# Designing a nanobody against a Flammeovirga STAS/SEC14 domain-containing protein

Target sequence: MNKIYTCNAAVIDVTDFPIVTMTCLSENPTHQDIIEFKALKEKVFDKFDTPFVVIDDSSNIKWISSSARAEYGRLLNEHDKRYQNLLRAYFIVAPNKLMKVILNTMNKIFKREIRQYVYDDIDMARSFAELDSEVIKSISNVS

Starting nanobody: DVQLQASGGGSVQAGGSLRLSCVASQNLATINIVGWYRQVPGSQRERVALIYRTYIDYAGSVEGRFTISRDNAKNSIYLQMNNLKPEDSAVYYCRAFKGGSYWGQGTQVTVSS

In silico complex, binder last:
């Protein structure tokens, strides 16, 4: 089943479920972009009822304001709790230092309930997400 | 590093048509995400059209009038713009996503009433 969902600053691609890919389209996502992305992510993710993994491609981002960073942190904290029973891990593409610093800061501020793995490129992130997804498929077939 | 060259802009009267072209320096077939954006002075660039894999999305203001396409054999991205309105006047930029974002230099479109 091919499903792709968009908002101004993001694409969510569920074509390859249980691998879900999110791509940031903005070099400088605004506070409003993050609010819009949160609503889209919830609309898509709330429909899932089996385990999945997420590739989160932030490689386009060059700058995020203080208010957008704060909103993103609230989003991550809320969504960790909301999806922890089904979302096994984020496979994050963050080749630049800014996103790595932002992610490290969030990890110091609150306990992350969902595992994160950080990569410099999408191919590596996808390879590890595919390995994890094969475990998901094996477990699902046994139940 | 992807270099993009945009062309095809110009001046037209309202109701006219233009076709924008964008040639990439690298094999476009390896790039899943391409698009066209536009910018008027004093505003941020806004997305006009996007190709993500086989999925195509348009801004509401241009839906039904603009068509984005790509020709991987020619390493080219196109924007066919029909029934142009003065509100479509802007600098148009092509964009490619490959481990980051790459932009063309822009081409001016001017639509007179």
């Amino acid at each position: 089943m091919n499903k792709i969902y968009t908002c101004n600053a993001a694409v969510i691609d569920v074509t390859d479920f249980p691998i879900v890919t999110m791509t940031c389209l903005s070099e400088n996502p605004t506070h409003q972009d993050i609010i819009e992305f949160k609503a889209l992510k919830e609309k898509v993710f709330d429909k899932f009822d089996t385990p999945f993994v997420v590739i989160d491609d932030s490689s386009n981002i060059k700058w995020i304001s203080s208010s957008a960073r704060a909103e993103y942190g609230r989003l991550l904290n809320e969504h960790d709790k909301r999806y922890q029973n089904l979302l096994r891990a984020y496979f994050i593409v963050a080749p630049n230092k800014l996103m790595k610093v932002i992610l490290n800061t969030m990890n110091k501020i609150f306990k992350r309930e969902i595992r994160q793995y950080v990569y410099d490129d999408i191919d590596m992130a996808r390879s590890f997400a595919e390995l994890d997804s094969e475990v998901i498929k094996s477990i699902s077939n046994v139940s | 590093d992807v270099q993009l060259q945009a062309s095809g802009g110009g001046s037209v009267q309202a109701g006219g048509s233009l076709r924008l072209s964008c040639v990439a320096s690298q094999n476009l077939a390896t790039i899943n995400i391409v698009g066209w954006y536009r910018q008027v002075p004093g505003s941020q660039r806004e997305r006009v059209a996007l190709i993500y894999r086989t999925y195509i999305d348009y801004a509401g203001s241009v839906e039904g009038r603009f068509t984005i396409s790509r020709d991987n054999a020619k390493n080219s991205i196109y924007l066919q713009m029909n029934n142009l309105k003065p509100e479509d006047s802007a600098v148009y930029y092509c964009r490619a996503f490959k481990g980051g974002s790459y932009w063309g230099q822009g081409t001016q479109v001017t639509v007179s009433s």

The site on this STAS/SEC14 domain-containing protein spans strand residues I4, V11 and D13 and loop residues N8, L25, E27 and N60. The nanobody's CDR2 faces the strands, while its CDR3 and framework meet the loops. Residues are numbered sequentially along each chain, without an antibody numbering scheme.

All structures and binding changes here are computed predictions, not measurements. Each candidate carries edits to the nanobody and is compared with the reference, the best design so far.

## Candidate 1

R53G, I56P and G100R together have a strongly negative predicted effect, and the model cannot place the nanobody reliably. In the reference, CDR2 residue R53 forms salt bridges with target D13 and D16, I56 makes no lasting contact, and CDR3 residue G100 grazes target S59 and N60. Glycine cannot keep the salt bridges and proline may distort CDR2, but the edits' effects cannot be separated.

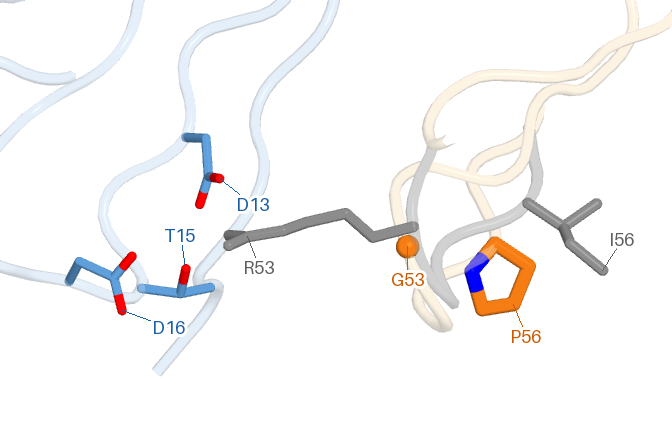
R53G and I56P near target D13, T15 and D16, with old side chains in gray, new ones in orange and target residues in blue. The close-ups each come from a single predicted structure, whose polar contacts are dashed; the text counts only contacts that most of the models share.

## Candidate 2

For L50Y, Y52I and G100F, the predicted effect is strongly negative, with no dependable placement. The reference's Y52 lies against target I4, V11 and D13 and hydrogen-bonds to D13, which isoleucine's side chain cannot do. Positions 50 and 100 only skim the target, so aromatic rings there could also crowd the interface.

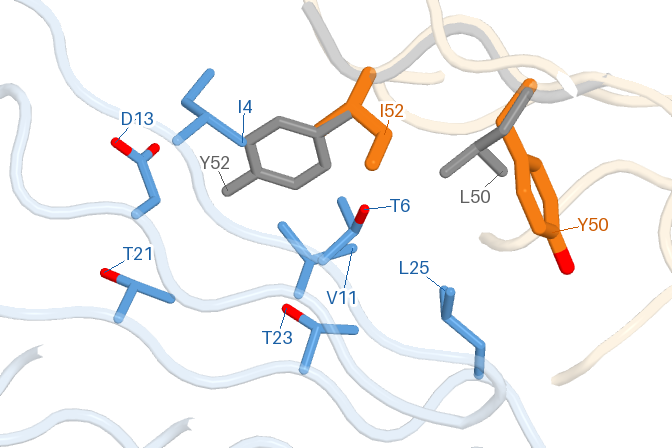
Y52I and L50Y, overlaid on the reference pose, near target I4, V11, D13 and L25.

## Candidate 3

Pairing Y52M with R95F gives a large negative predicted effect and an uncertain binding geometry. Methionine lacks the hydroxyl that Y52 offers target D13, and phenylalanine cannot reproduce the hydrogen bond from CDR3 residue R95 to the target's L25 backbone. Either loss, or both, could matter.

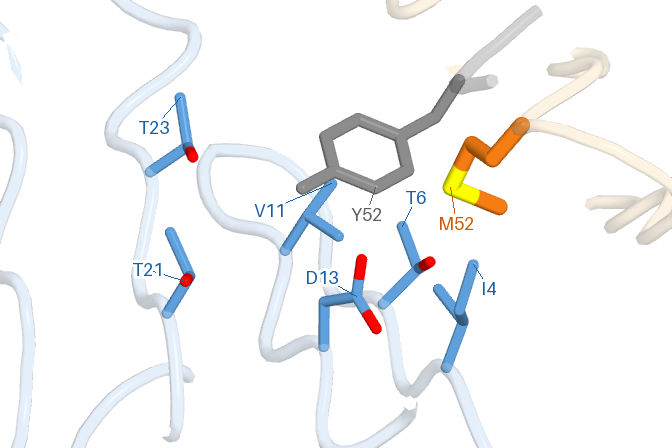
Y52M beside target I4, V11 and D13.

## Candidate 4

With Y55E and R95F, the predicted effect is positive, and this candidate becomes the reference. In CDR2, E55 keeps tyrosine's contact with target I4 and adds K3, whose positive charge may suit glutamate. F95 trades the backbone hydrogen bond for nonpolar contact with target L25.

The pose also shifts. Framework Y37 takes over from R47 in hydrogen-bonding to the target's N8 backbone, and Q44 bonds to target T30. R53 loses its salt bridge to target D16, and S101 no longer rests against target E27. Since candidate 3 also contains R95F, its value seems to depend on the accompanying edits.

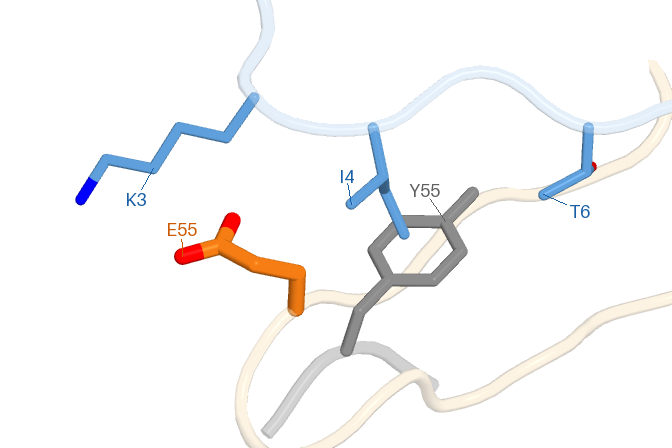
Y55E beside target K3, I4 and T6.

## Candidate 5

L50K alone has a strongly negative predicted effect, leaving the complex poorly defined. In the shifted pose, CDR2 residue L50 sits against target T6. Lysine probably brings a charge into a sheltered spot with no partner to compensate for lost water.

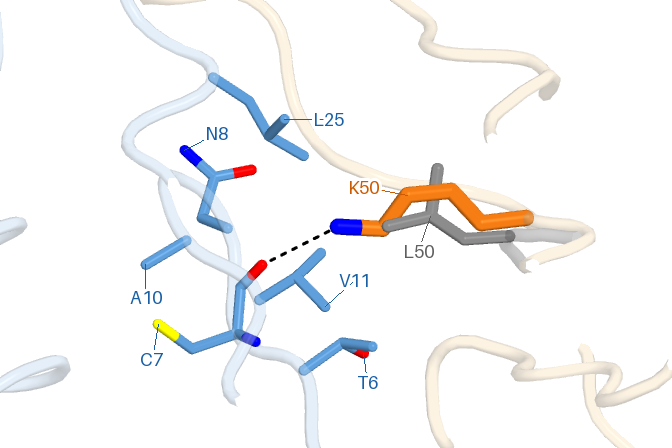
L50K near target T6, C7, V11 and L25.

## Candidate 6

The predicted effect of Y52K with S101G is sharply negative, and no trustworthy pose emerges. Lysine might pair with target D13, but it is a poor substitute for a ring over I4 and V11. In CDR3, S101 hydrogen-bonds to target N60 and the L25 backbone, and glycine removes its hydroxyl. Both ends of the site are altered at once.

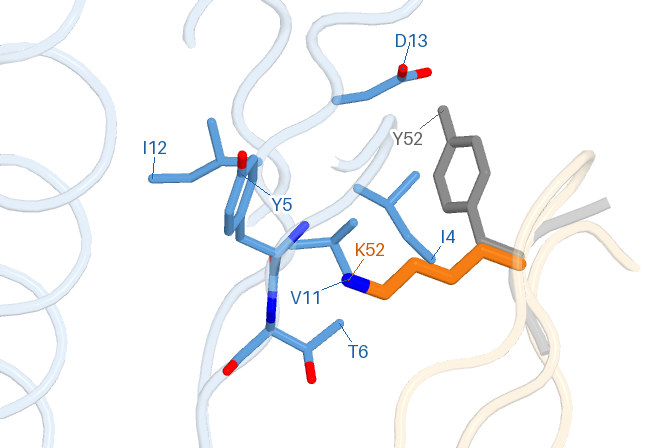
Y52K, overlaid on the reference pose, near target I4, V11 and D13.

## Candidate 7

Y52W, F97L and G100D produce a strongly negative predicted effect, with the nanobody's position unresolved. Tryptophan may be too broad for tyrosine's place on the strands. Leucine offers less surface than F97, which covers target T23, L25 and N60, and aspartate adds charge near N60. No single edit can be blamed.

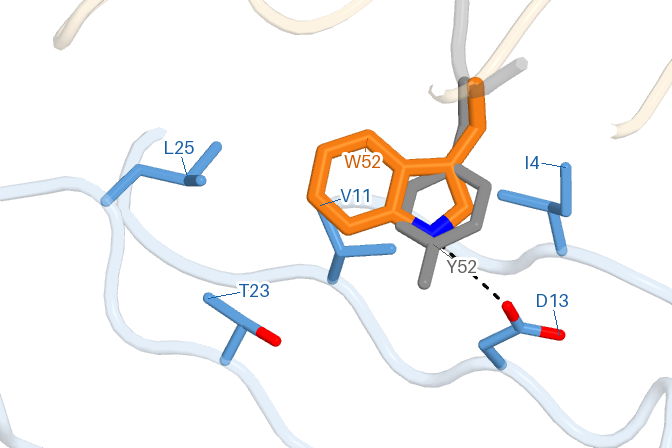
Y52W near target I4, V11, D13, T23 and L25.

## Candidate 8

Combining N32R, Y52M and R53N has a positive predicted effect, and all three are carried forward. M52 stays against target I4 and D13, though it loses V11 and the hydrogen bond. CDR1 position 32, previously without steady contact, now brushes target D13, where arginine's charge may help. Position 53 has no stable contact before or after, and the nanobody's D57 gains one with target I4.

Y52M also appears in candidate 3, so methionine seems acceptable only in some settings, and the gain belongs to the group.

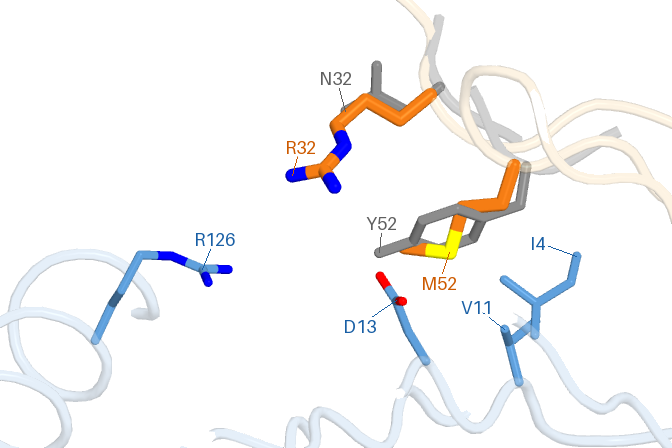
Y52M and N32R near target I4, V11, D13 and R126.

## Candidate 9

For I33L, the predicted effect is strongly negative. In CDR1, I33 only grazes target V11 and L25, whereas leucine presses against both. The added contact does not explain the loss. One possibility is that isoleucine's branching close to the backbone better supports the nanobody's local shape.

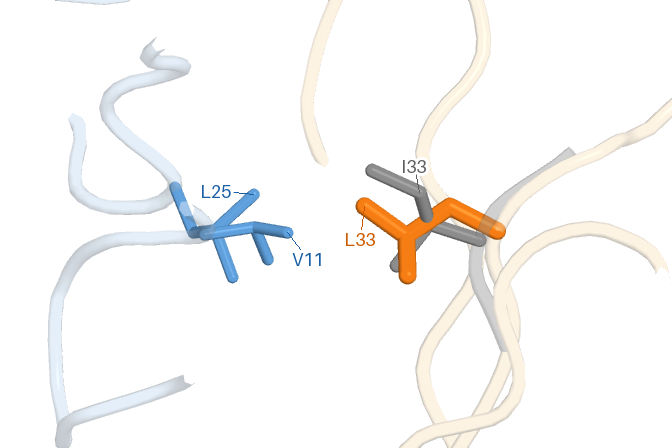
I33L beside target V11 and L25.

## Candidate 10

M52R and E55Y bring a large negative predicted effect and no reliable docking arrangement. Arginine replaces the methionine beside target I4 and D13, and its charge may suit the aspartate but not the isoleucine. Restoring tyrosine at 55 keeps a side chain able to cover I4, but removes the negative charge near target K3.

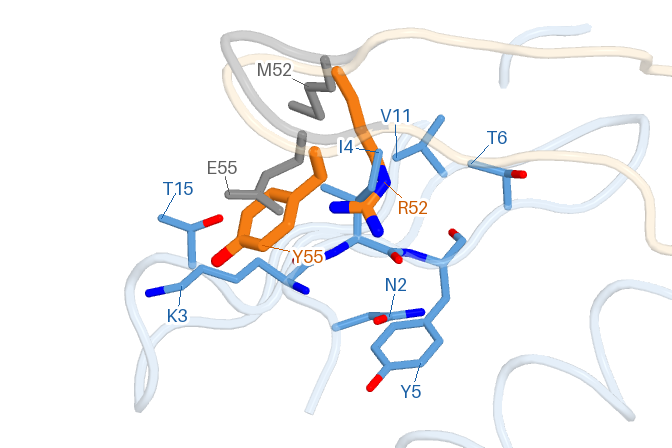
M52R and E55Y, overlaid on the reference pose, near target K3, I4, T6 and V11.

## Candidate 11

With G100Q and S101I, the predicted effect is heavily negative and the pose is uncertain. Isoleucine has no hydroxyl to sustain serine's hydrogen bonding around target L25 and N60. Glutamine adds bulk where G100 just reaches N60, and it may restrict the CDR3 backbone.

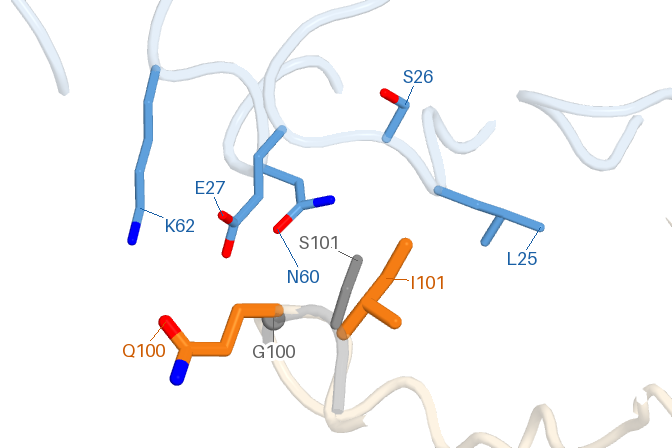
S101I and G100Q, overlaid on the reference pose, near target L25, S26, E27 and N60.

## Candidate 12

The single edit L50F is strongly negative in its predicted effect, and the model finds no convincing placement. Phenylalanine is nonpolar like the leucine against target T6, so that property is not enough. Taken with L50K and the earlier combination containing L50Y, this suggests a space suited to a compact, uncharged side chain.

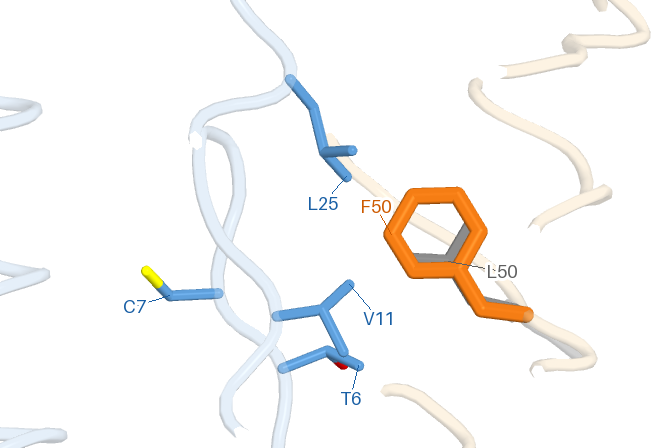
L50F near target T6, C7, V11 and L25.

## Candidate 13

D57T has a positive predicted effect and gives the new reference. In CDR2, D57 touches target I4 and T6 and hydrogen-bonds to both the side chain and backbone of T6. Threonine keeps its contact and a hydrogen bond with T6, but gives up the backbone bond and I4. The gain therefore does not come from added contacts. A neutral hydroxyl may be cheaper to bury against this strand than a carboxylate.

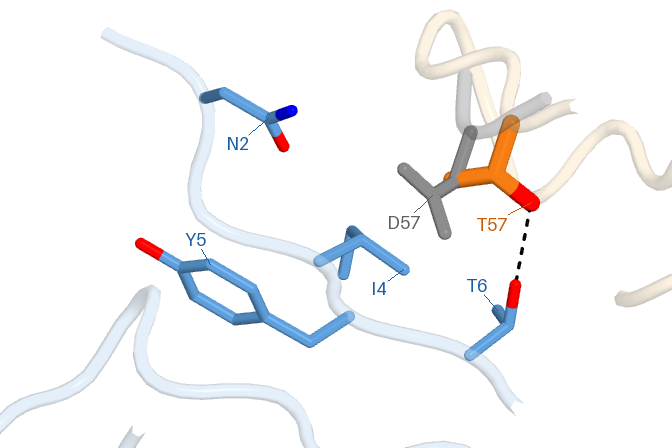
D57T beside target N2, I4, Y5 and T6.

## Candidate 14

S101Y yields a strongly negative predicted effect, with no well-defined complex. Tyrosine retains a hydroxyl but holds it much farther from the backbone, probably out of position for serine's bonds to the target's L25 backbone and N60. Together with the glycine and isoleucine candidates, this suggests that both small size and hydrogen bonding matter here.

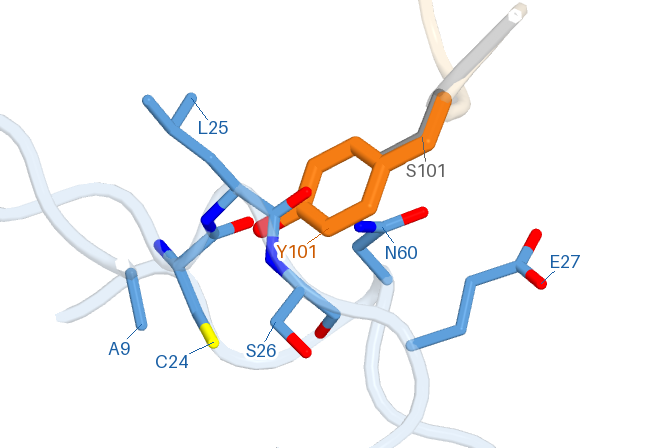
S101Y, overlaid on the reference pose, near target L25, S26, E27 and N60.

## Candidate 15

For E55F with T57H, the predicted effect is strongly negative, and the binding mode is left in doubt. In the reference, E55 lies against target I4 and T57 hydrogen-bonds to target T6. Two rings may crowd this strand, and histidine is unlikely to match threonine's bonding geometry. Their separate effects are unknown.

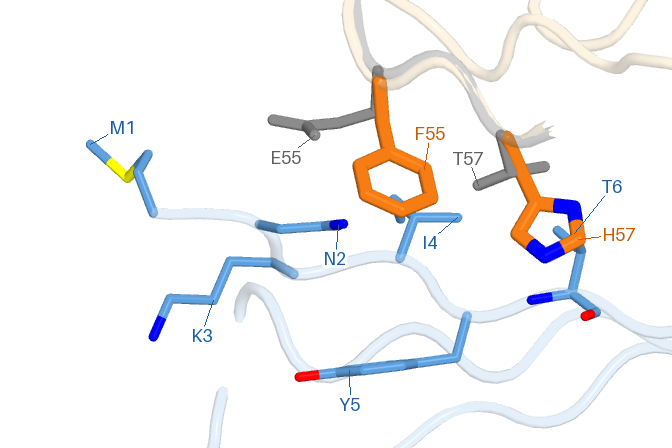
E55F and T57H, overlaid on the reference pose, near target K3, I4, Y5 and T6.

## The final design and the target's preferences

Candidate 13 is the best design overall, carrying N32R, Y52M, R53N, Y55E, D57T and R95F. Its interface is modelled with confidence, and its predicted binding is far better than the starting nanobody's.

Final sequence: DVQLQASGGGSVQAGGSLRLSCVASQNLATIRIVGWYRQVPGSQRERVALIMNTEITYAGSVEGRFTISRDNAKNSIYLQMNNLKPEDSAVYYCFAFKGGSYWGQGTQVTVSS

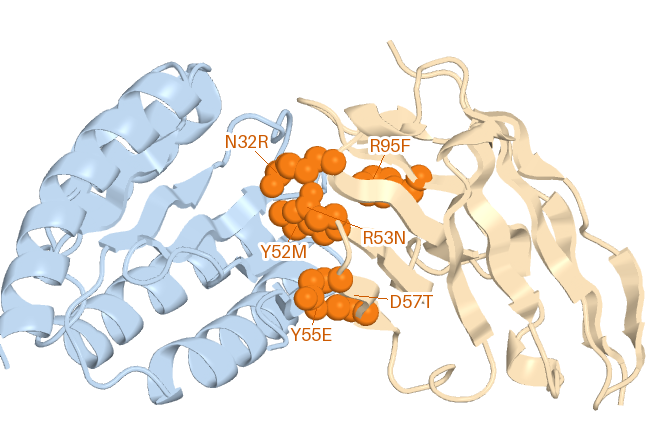
The final complex, with the target in pale blue, the nanobody in pale orange and side chains that differ from the start as orange spheres.

Along the target's I4, T6 and D13, the predictions favor a CDR2 with compact leucine at 50 and small, neutral threonine at 57, both supported by single edits. They also favor flexible methionine at 52 and glutamate at 55, although these appear only in combinations.

Around target T23, L25 and N60, the favored CDR3 has aromatic F95 and F97 for nonpolar contact and a small hydrogen-bonding serine at 101. The framework completes the interface: Y37, R45 and R47 hydrogen-bond to target N8, R47 also engages T6 and C7, and Q44 bonds to T30 and D33. These framework positions are never edited, so their importance is inferred from contacts alone.

The predictions argue against lysine or a ring at 50, tyrosine at 101 and leucine at 33. Replacing G100 or putting a positive charge at 52 also accompanies large predicted losses, though always alongside other edits. Overall, the modelled site favors side chains of the right size and shape over extra bulk or extra contact.